Substitutions in a minibinder against the Thoeris protein ThsB

The surface covered by this 94-residue minibinder consisted mostly of loops, with helices at its edges. It belongs to the Thoeris protein ThsB, a TIR-like domain-containing protein from Bacillota.

Target sequence: MSKQYHIFISHAWKYDAAYTTLVKWINDSGLNWSNYSVPYHDPIDAKNTKKLKEALTRQINPSSVVIIISGMYAVYSDWIDYEIDEAVRLNKKIIGVKPWGQERVPKKIQDNATKMVGWNSSSVVSAVKELG

Starting binder sequence: GYIKISDYMFFVLDEDGKPVVSINDPRIFPIFLNFDEENLTVEEFRRKVEKFFSNPEFKEQISQYSDEEIEKIKEKLIEDFREFLPEYLKKKNQ

A model of the two together, with the target as the first chain:
């Protein structure tokens, strides 16, 4: 039986194209994987940050690797901070994926990512195989 | 903090206080344009945008879009930034 990868992808609801692209790349690679990402439809409408945090922890806990897209950290840092803190607390490997042109990775991501990769399919898939 | 330039373009200061324009248009993937304060101009913004769209790896990733569609996307980005910049600089200098 092939190894099954359990992957959580950080997913801000305004980042649909970046998230969708990462899912497509992992699917196209032929990896046997399960997507543990939290579907964000209306995080503001939840009106209860506790429920969202509980959902994030619930999905990160069974994952073996966490993927963080570092480009929107300045906008969504509260949620990305929580995801990073939970991944670290739960001893999950963290892959940071840089958007095109990002020269300075936010310190929180730099300090906690097991590996930083650029925005291309082979680098992301290779990191998943190495760390997942 | 950030300032919204348009539906999918944002102005932020990075952790070192340097200007960054983040482009999160779902058609062209997330792009960061890094500036120094002294070169935060429409001319430098245009140059950086053109540089990304001429990069062969980037062009391959957006190859589903025609040259015409790409030009419309670039023109919109540049116009939105042109409208944003004077108001930002005026407030900053006060």
């Amino acid at each position: 039986m092939s190894k099954q990868y359990h992957i959580f992808i950080s997913h801000a609801w305004k980042y649909d194209a970046a998230y969708t692209t990462l899912v497509k790349w992992i699917n196209d690679s032929g990896l046997n994987w399960s997507n543990y990402s939290v579907p964000y439809h209306d995080p503001i409408d939840a009106k209860n940050t506790k429920k969202l945090k509980e959902a994030l922890t619930r999905q990160i806990n069974p994952s073996s690797v966490v993927i963080i897209i570092s480009g929107m950290y300045a906008v969504y840092s509260d949620w990305i901070d929580y995801e990073i803190d939970e991944a670290v607390r739960l001893n999950k490997k963290i892959i940071g994926v840089k958007p095109w042109g990002q020269e300075r990775v936010p310190k929180k991501i730099q300090d906690n990512a097991t590996k930083m990769v650029g925005w291309n399919s082979s680098s992301v898939v290779s990191a998943v195989k190495e760390l997942g | 903090g950030y300032i919204k330039i348009s539906d999918y373009m944002f102005f932020v200061l990075d952790e070192d206080g340097k200007p960054v324009v983040s482009i999160n248009d779902p058609r062209i993937f997330p792009i960061f344009l890094n500036f120094d304060e002294e070169n935060l101009t429409v001319e430098e913004f245009r140059r950086k945008v053109e540089k990304f769209f001429s990069n062969p790896e980037f062009k391959e990733q957006i190859s589903q879009y025609s040259d015409e569609e790409i030009e419309k996307i670039k023109e919109k980005l540049i116009e939105d930034f042109r409208e944003f910049l004077p108001e930002y600089l005026k407030k900053k200098n006060q």

At the start, the binder's fourth strand lay along the target loop running from P99 to R104. Binder P30 and F32 formed backbone hydrogen bonds with target W100, while F52, E57, F58 and Q61 from the binder's helices gathered around that tryptophan. Binder Y2 and V12 reached a neighbouring target helix at V75 and A74.

All structures and outcomes here came from computation, and none was measured in the laboratory. Each variant was made from, and compared with, the best design so far, called the current lead.

1. F to T at position 32 ranked higher than the start and became the current lead. In the fourth strand, threonine kept the packing against target G71, P99 and Q102 and the backbone bond to W100, gave up G101, and added a backbone bond to Q102. Binder K18 and P19 also reached target R104. A small, beta-branched residue suits a strand and probably let the two backbones pair more closely.

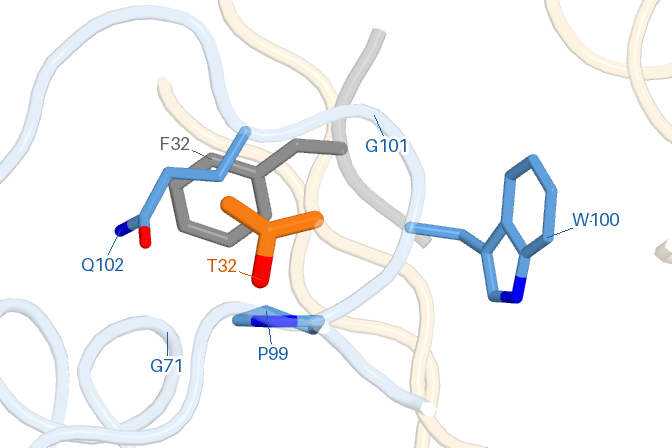
F to T at position 32, with the old side chain gray, the new one orange, and target G71 and P99 to Q102 blue. Here and below, any dashes link polar atoms that lie close in one sampled model; the discussion ignores those that don't recur across predictions.

2. Y to S at position 2, together with N to L at position 34, underperformed in silico. In the lead, binder Y2 rested on target V75, and binder N34 hydrogen-bonded to the target backbone at E103 and R104. The variant could not be placed reliably, so its contacts were unknown. Serine offers little packing surface and leucine's side chain cannot hydrogen-bond, so either could have been responsible.

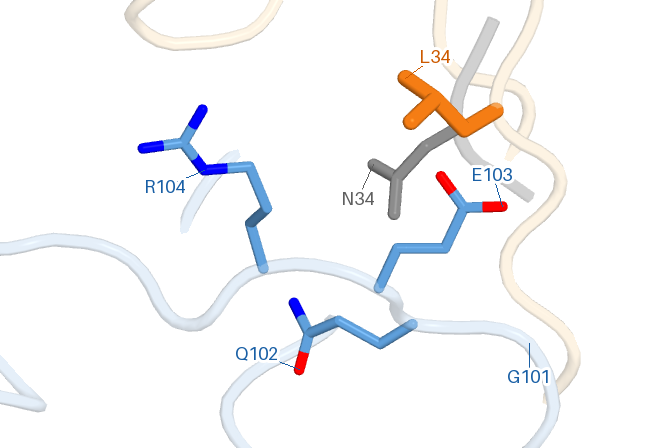
N to L at position 34, beside target G101 to R104.

3. P to V at position 26 left the ranking essentially unchanged and was not kept. Both residues touched target A17 from a binder loop, suggesting that this small nonpolar contact did not require proline's ring.

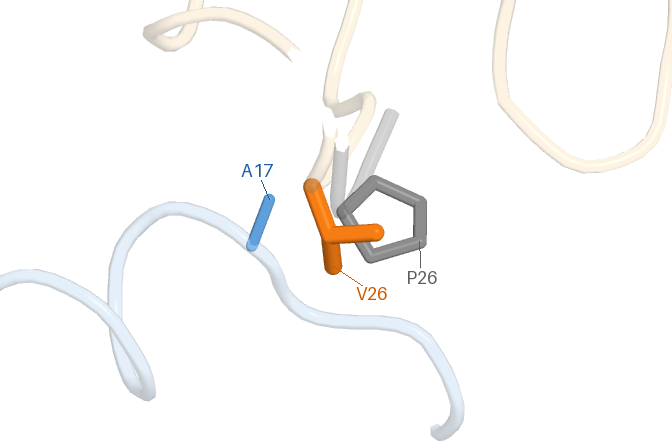
P to V at position 26, beside target A17.

4. I to L at position 31 ranked level with the current lead, which stayed in place. Either isomer packed against target W100 from the fourth strand. Binder S22 gained a hydrogen bond to the backbone of target G71, without evident benefit.

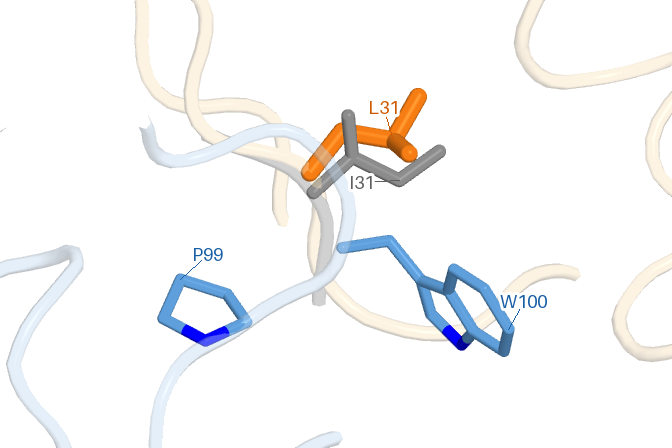
I to L at position 31, with target P99 and W100.

5. P to E at position 30 made no appreciable difference to the calculation and was set aside. Glutamate preserved this loop residue's backbone bond to target W100 and its packing on A18 and P99, trading W119 for Y15. New contacts from binder Y2 and F10 to target K14 may have offset hydrogen bonds lost at target R104 and K107.

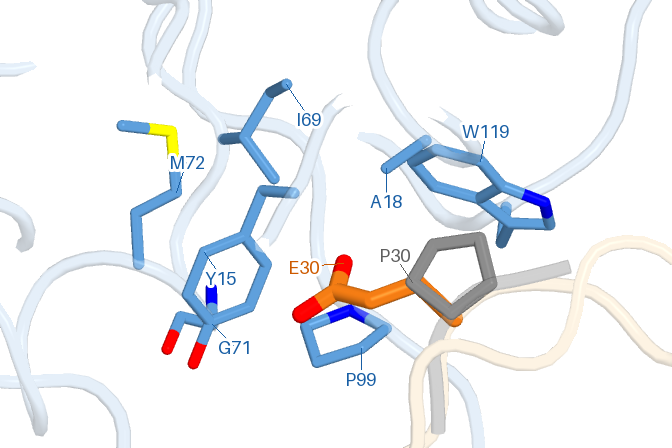
P to E at position 30, with target Y15, A18, P99 and W119.

6. N to E at position 34 performed about as well as the lead in silico, and asparagine stayed. Glutamate made the same hydrogen bonds to the target backbone at E103 and R104 and also touched Q102. Binder T32 lost some packing and its backbone bond to target Q102, so that bond alone was unlikely to explain threonine's earlier advantage.

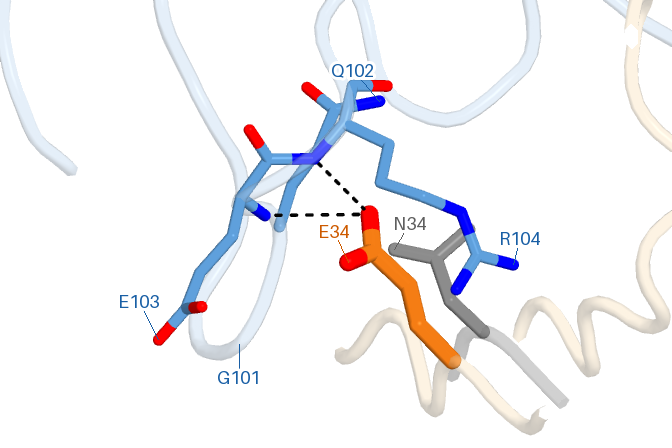
N to E at position 34, alongside target G101 to R104.

7. P to M at position 30 was disfavored by the calculation. Methionine left target A18 and extended to I69, G71 and M72, while the backbone bonds from binder T32 to target Q102 and from binder P19 to target R104 disappeared. Since glutamate had been tolerated, losing proline was probably not the cause. More plausibly, methionine's new position disturbed the adjoining strand.

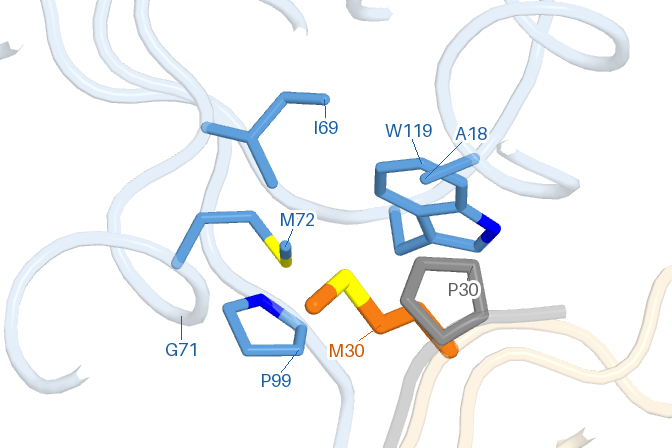
P to M at position 30, among target I69, G71, M72, P99 and W119.

8. F to P at position 29 was predicted to boost binding greatly, and this variant, which also carried T32, became the current lead. Phenylalanine had leaned on target W119, whereas proline lay against W100, and no other contacts changed. Proline restricts backbone rotation, so it may have held the binder loop in a shape suited to the strand pairing just beyond it.

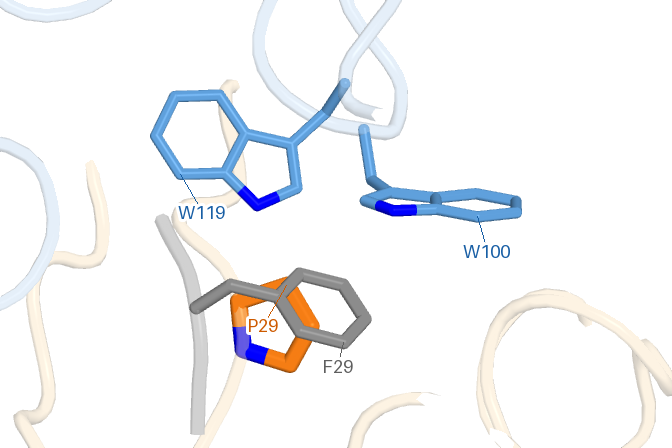
F to P at position 29, with target W100 and W119.

9. P to I at position 29 ranked far lower. Isoleucine touched both target W100 and W119, but binder P30 lost its packing on target P99, and binder Q61 its hydrogen bond to target W100. Hydrophobic contact with W100 was apparently not enough, which supported a role for proline's geometry.

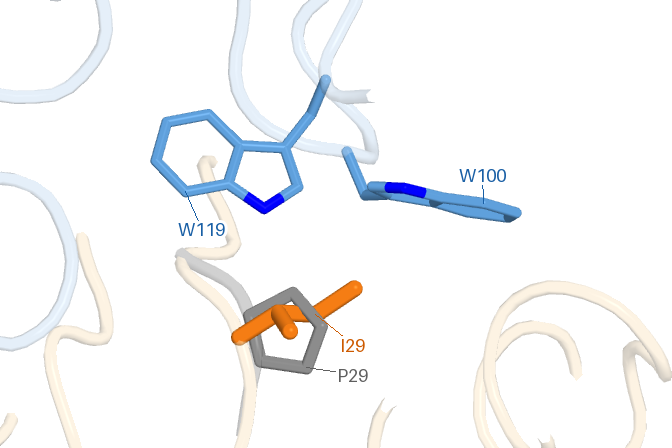
P to I at position 29, with target W100 and W119.

10. P to M at position 26, combined with I to W at position 31, was predicted to diminish binding. The original residues had only grazed the target in this lead; methionine now sat against target A17 and tryptophan against W100. Binder T32, however, came away from target P99. The bulky tryptophan may have shifted the strand, although the two substitutions were not tested separately.

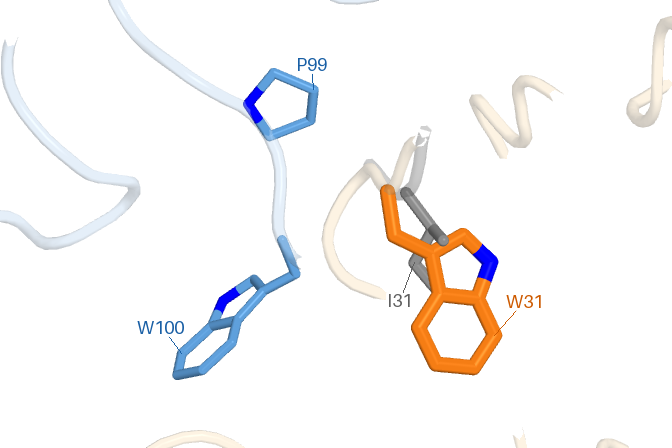
I to W at position 31, next to target P99 and W100.

11. Y to R at position 2, with F to L at position 58, underperformed by a wide margin in silico. Arginine kept contact with target V75 but lost I44, and leucine, in the second helix, still met target W100. Binder Q61 lost its hydrogen bond to that tryptophan, and binder F10 left target W13. Removing either aromatic ring could have loosened the fit.

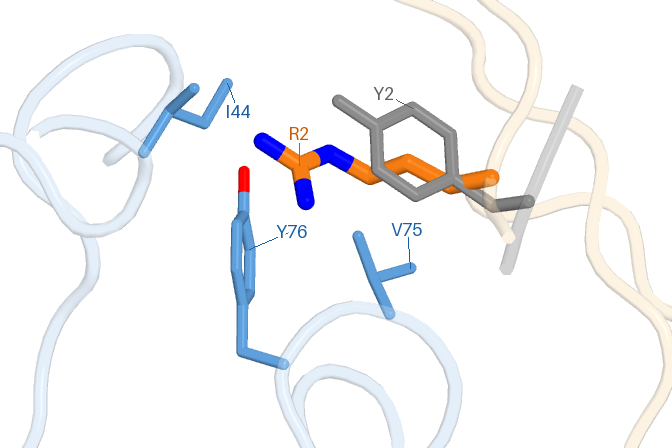
Y to R at position 2, near target I44, V75 and Y76.

12. P to W at position 29, plus T to Y at position 32, was strongly disfavored by the calculation. Residue 29 moved from target W100 to T21, W25 and W119, and tyrosine lacked threonine's backbone bond to target Q102. Target R104 lost hydrogen bonds from binder P19 and N34 and a salt bridge from binder D36. Large rings had returned to two positions where replacing them had helped, so both may have contributed.

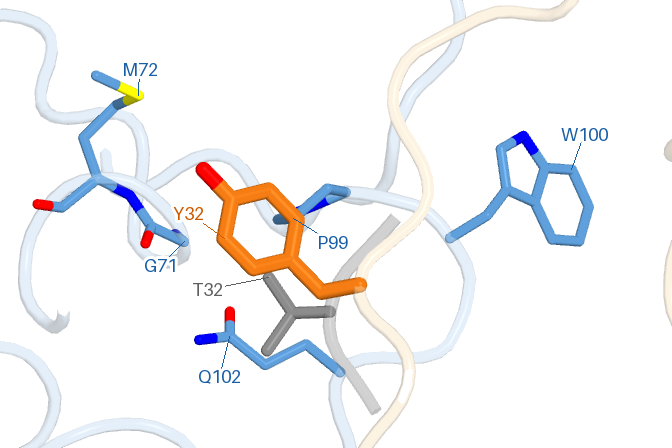
T to Y at position 32, with target G71, M72, P99, W100 and Q102.

13. T to F at position 32, restoring the starting residue, ranked far below the current lead. The ring gained contact with target A74, but the backbone bond to Q102 went, as did hydrogen bonds from binder P19, N34 and F35 to target R104. This single change suggested that an aromatic ring here was enough to disturb pairing farther along the target loop.

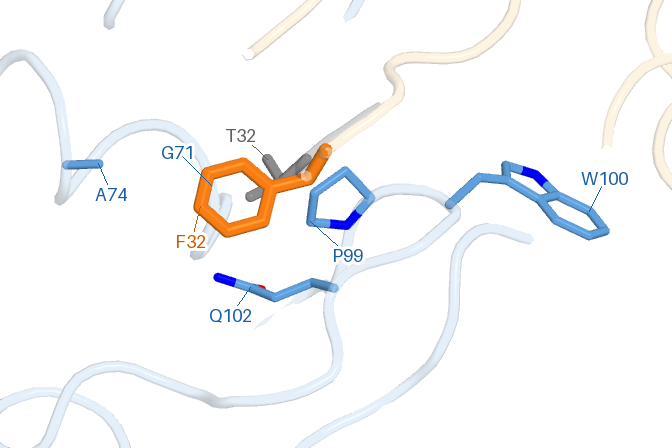
T to F at position 32, with target G71, A74, P99, W100 and Q102.

14. N to D at position 34 left predicted binding about the same and was not adopted. Aspartate retained the hydrogen bonds to the target backbone at E103 and R104 and added a salt bridge to R104. With asparagine, glutamate and aspartate all comparable, the shared hydrogen bonds seemed more relevant than charge.

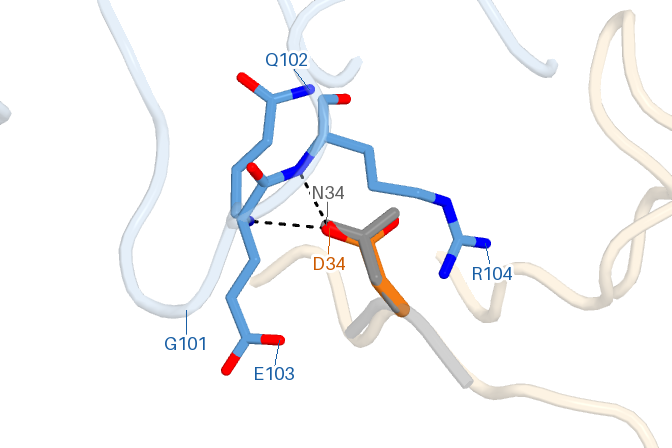
N to D at position 34, beside target G101 to R104.

15. F to Y at position 10 was neither favored nor disfavored by the calculation, so phenylalanine remained. In the second strand, tyrosine kept the contact with target V75 and lost the one with W13, which therefore appeared dispensable.

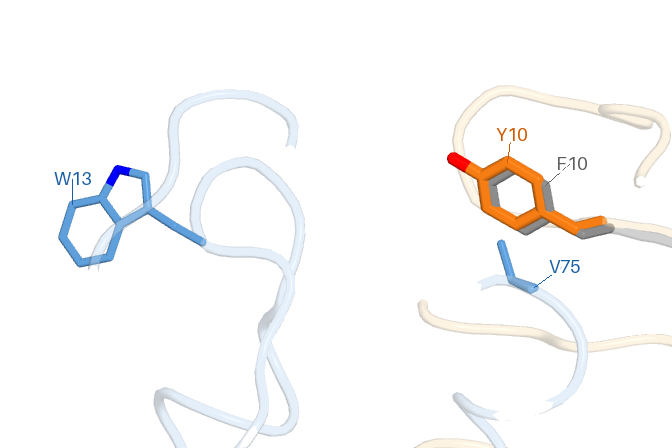
F to Y at position 10, with target W13 and V75.

16. V to Y at position 12, together with K to E at position 18, outperformed the current lead in silico, and both were carried forward. Valine in the second strand had touched only target A74; tyrosine spanned M72, A74 and V75 and hydrogen-bonded to the M72 backbone. Binder F10 and S22 also gained contact with target M72, though a few contacts elsewhere were lost. In the third strand, glutamate lay against target R104 as lysine had, presumably with a more compatible charge. Either change could account for the gain.

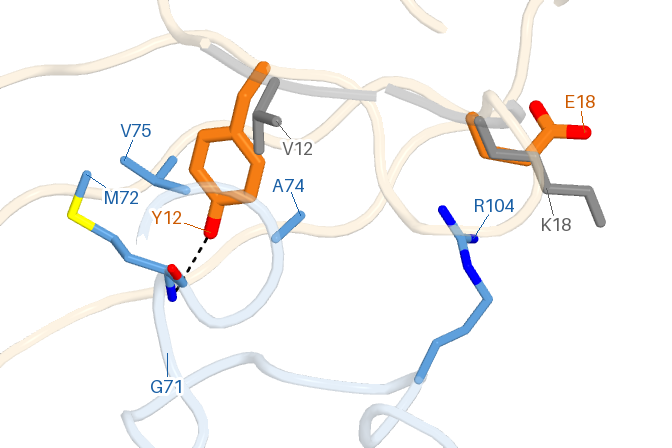
V to Y at position 12 and K to E at position 18, with target M72, A74, V75 and R104.

17. F to D at position 35 ranked about equal to the new lead and was not retained. This loop residue exchanged a backbone hydrogen bond to target R104 for packing on E103. Binder K48 lost its salt bridge to target E103, and binder Q61 its hydrogen bond to target W100. New hydrogen bonds to target W119 and N120 may have compensated.

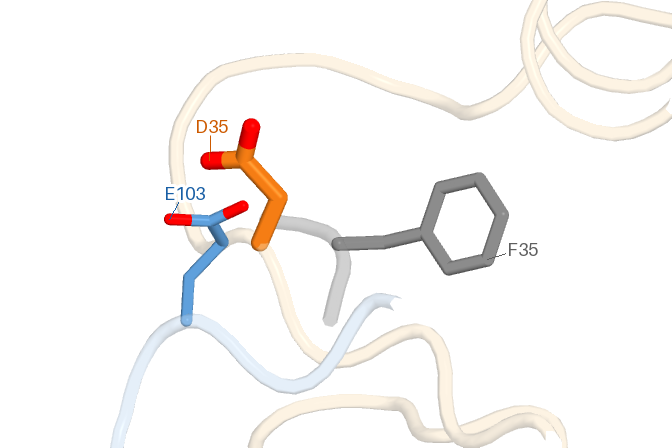
F to D at position 35, next to target E103.

18. I to F at position 31 ranked lower. Phenylalanine still lay on target W100, but binder Y12 lost both its packing and its hydrogen bond to target M72, and other contacts nearby rearranged. Taken with the tolerated leucine and the disfavored variant containing tryptophan, this suggested that a ring here shifted how the binder sat.

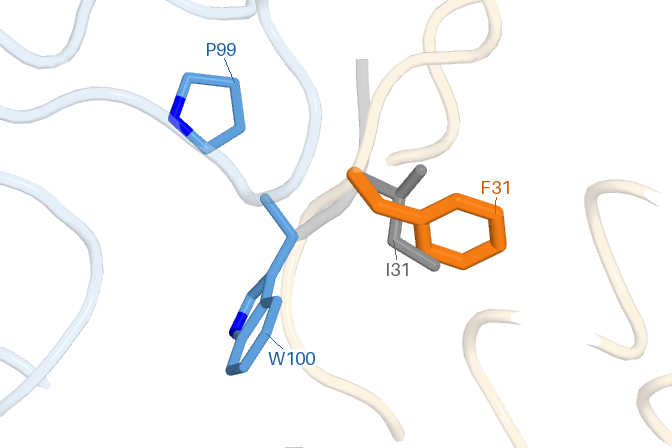
I to F at position 31, with target P99 and W100.

The best design overall was variant 16, which ranked far above the start and had a confidently predicted interface. It carried V to Y at position 12, K to E at position 18, F to P at position 29 and F to T at position 32.

Final binder sequence: GYIKISDYMFFYLDEDGEPVVSINDPRIPPITLNFDEENLTVEEFRRKVEKFFSNPEFKEQISQYSDEEIEKIKEKLIEDFREFLPEYLKKKNQ

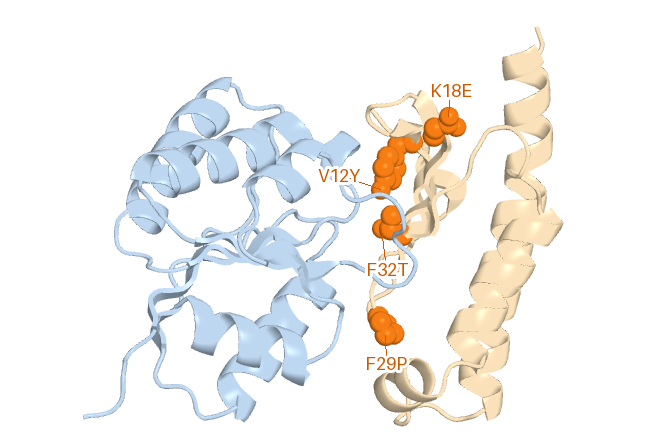
The final complex, with the target pale blue, the binder pale orange and the side chains that differ from the start as orange spheres.

Above all, the predictions favored a binder that paired its backbone with the target loop from P99 to R104 and surrounded target W100. On the binder, that meant proline at 29, an aliphatic isoleucine or leucine at 31, a compact threonine at 32, and a hydrogen-bonding asparagine, aspartate or glutamate at 34. Position 30 accepted proline or glutamate. Binder F52, E57, F58 and Q61 also lined the tryptophan, though none was tested alone.

Beside that core, the calculation favored tyrosine at binder position 12, over target M72, A74 and V75, jointly with glutamate at 18, against target R104. It argued against aromatic rings at binder positions 29, 31 and 32, isoleucine at 29 and methionine at 30. Keeping binder Y2 and F58 and avoiding leucine at 34 looked prudent, on the evidence of paired substitutions only. Along the central strand and the loop leading into it, extra side-chain contact brought no predicted benefit when it came at the expense of the surrounding hydrogen bonds.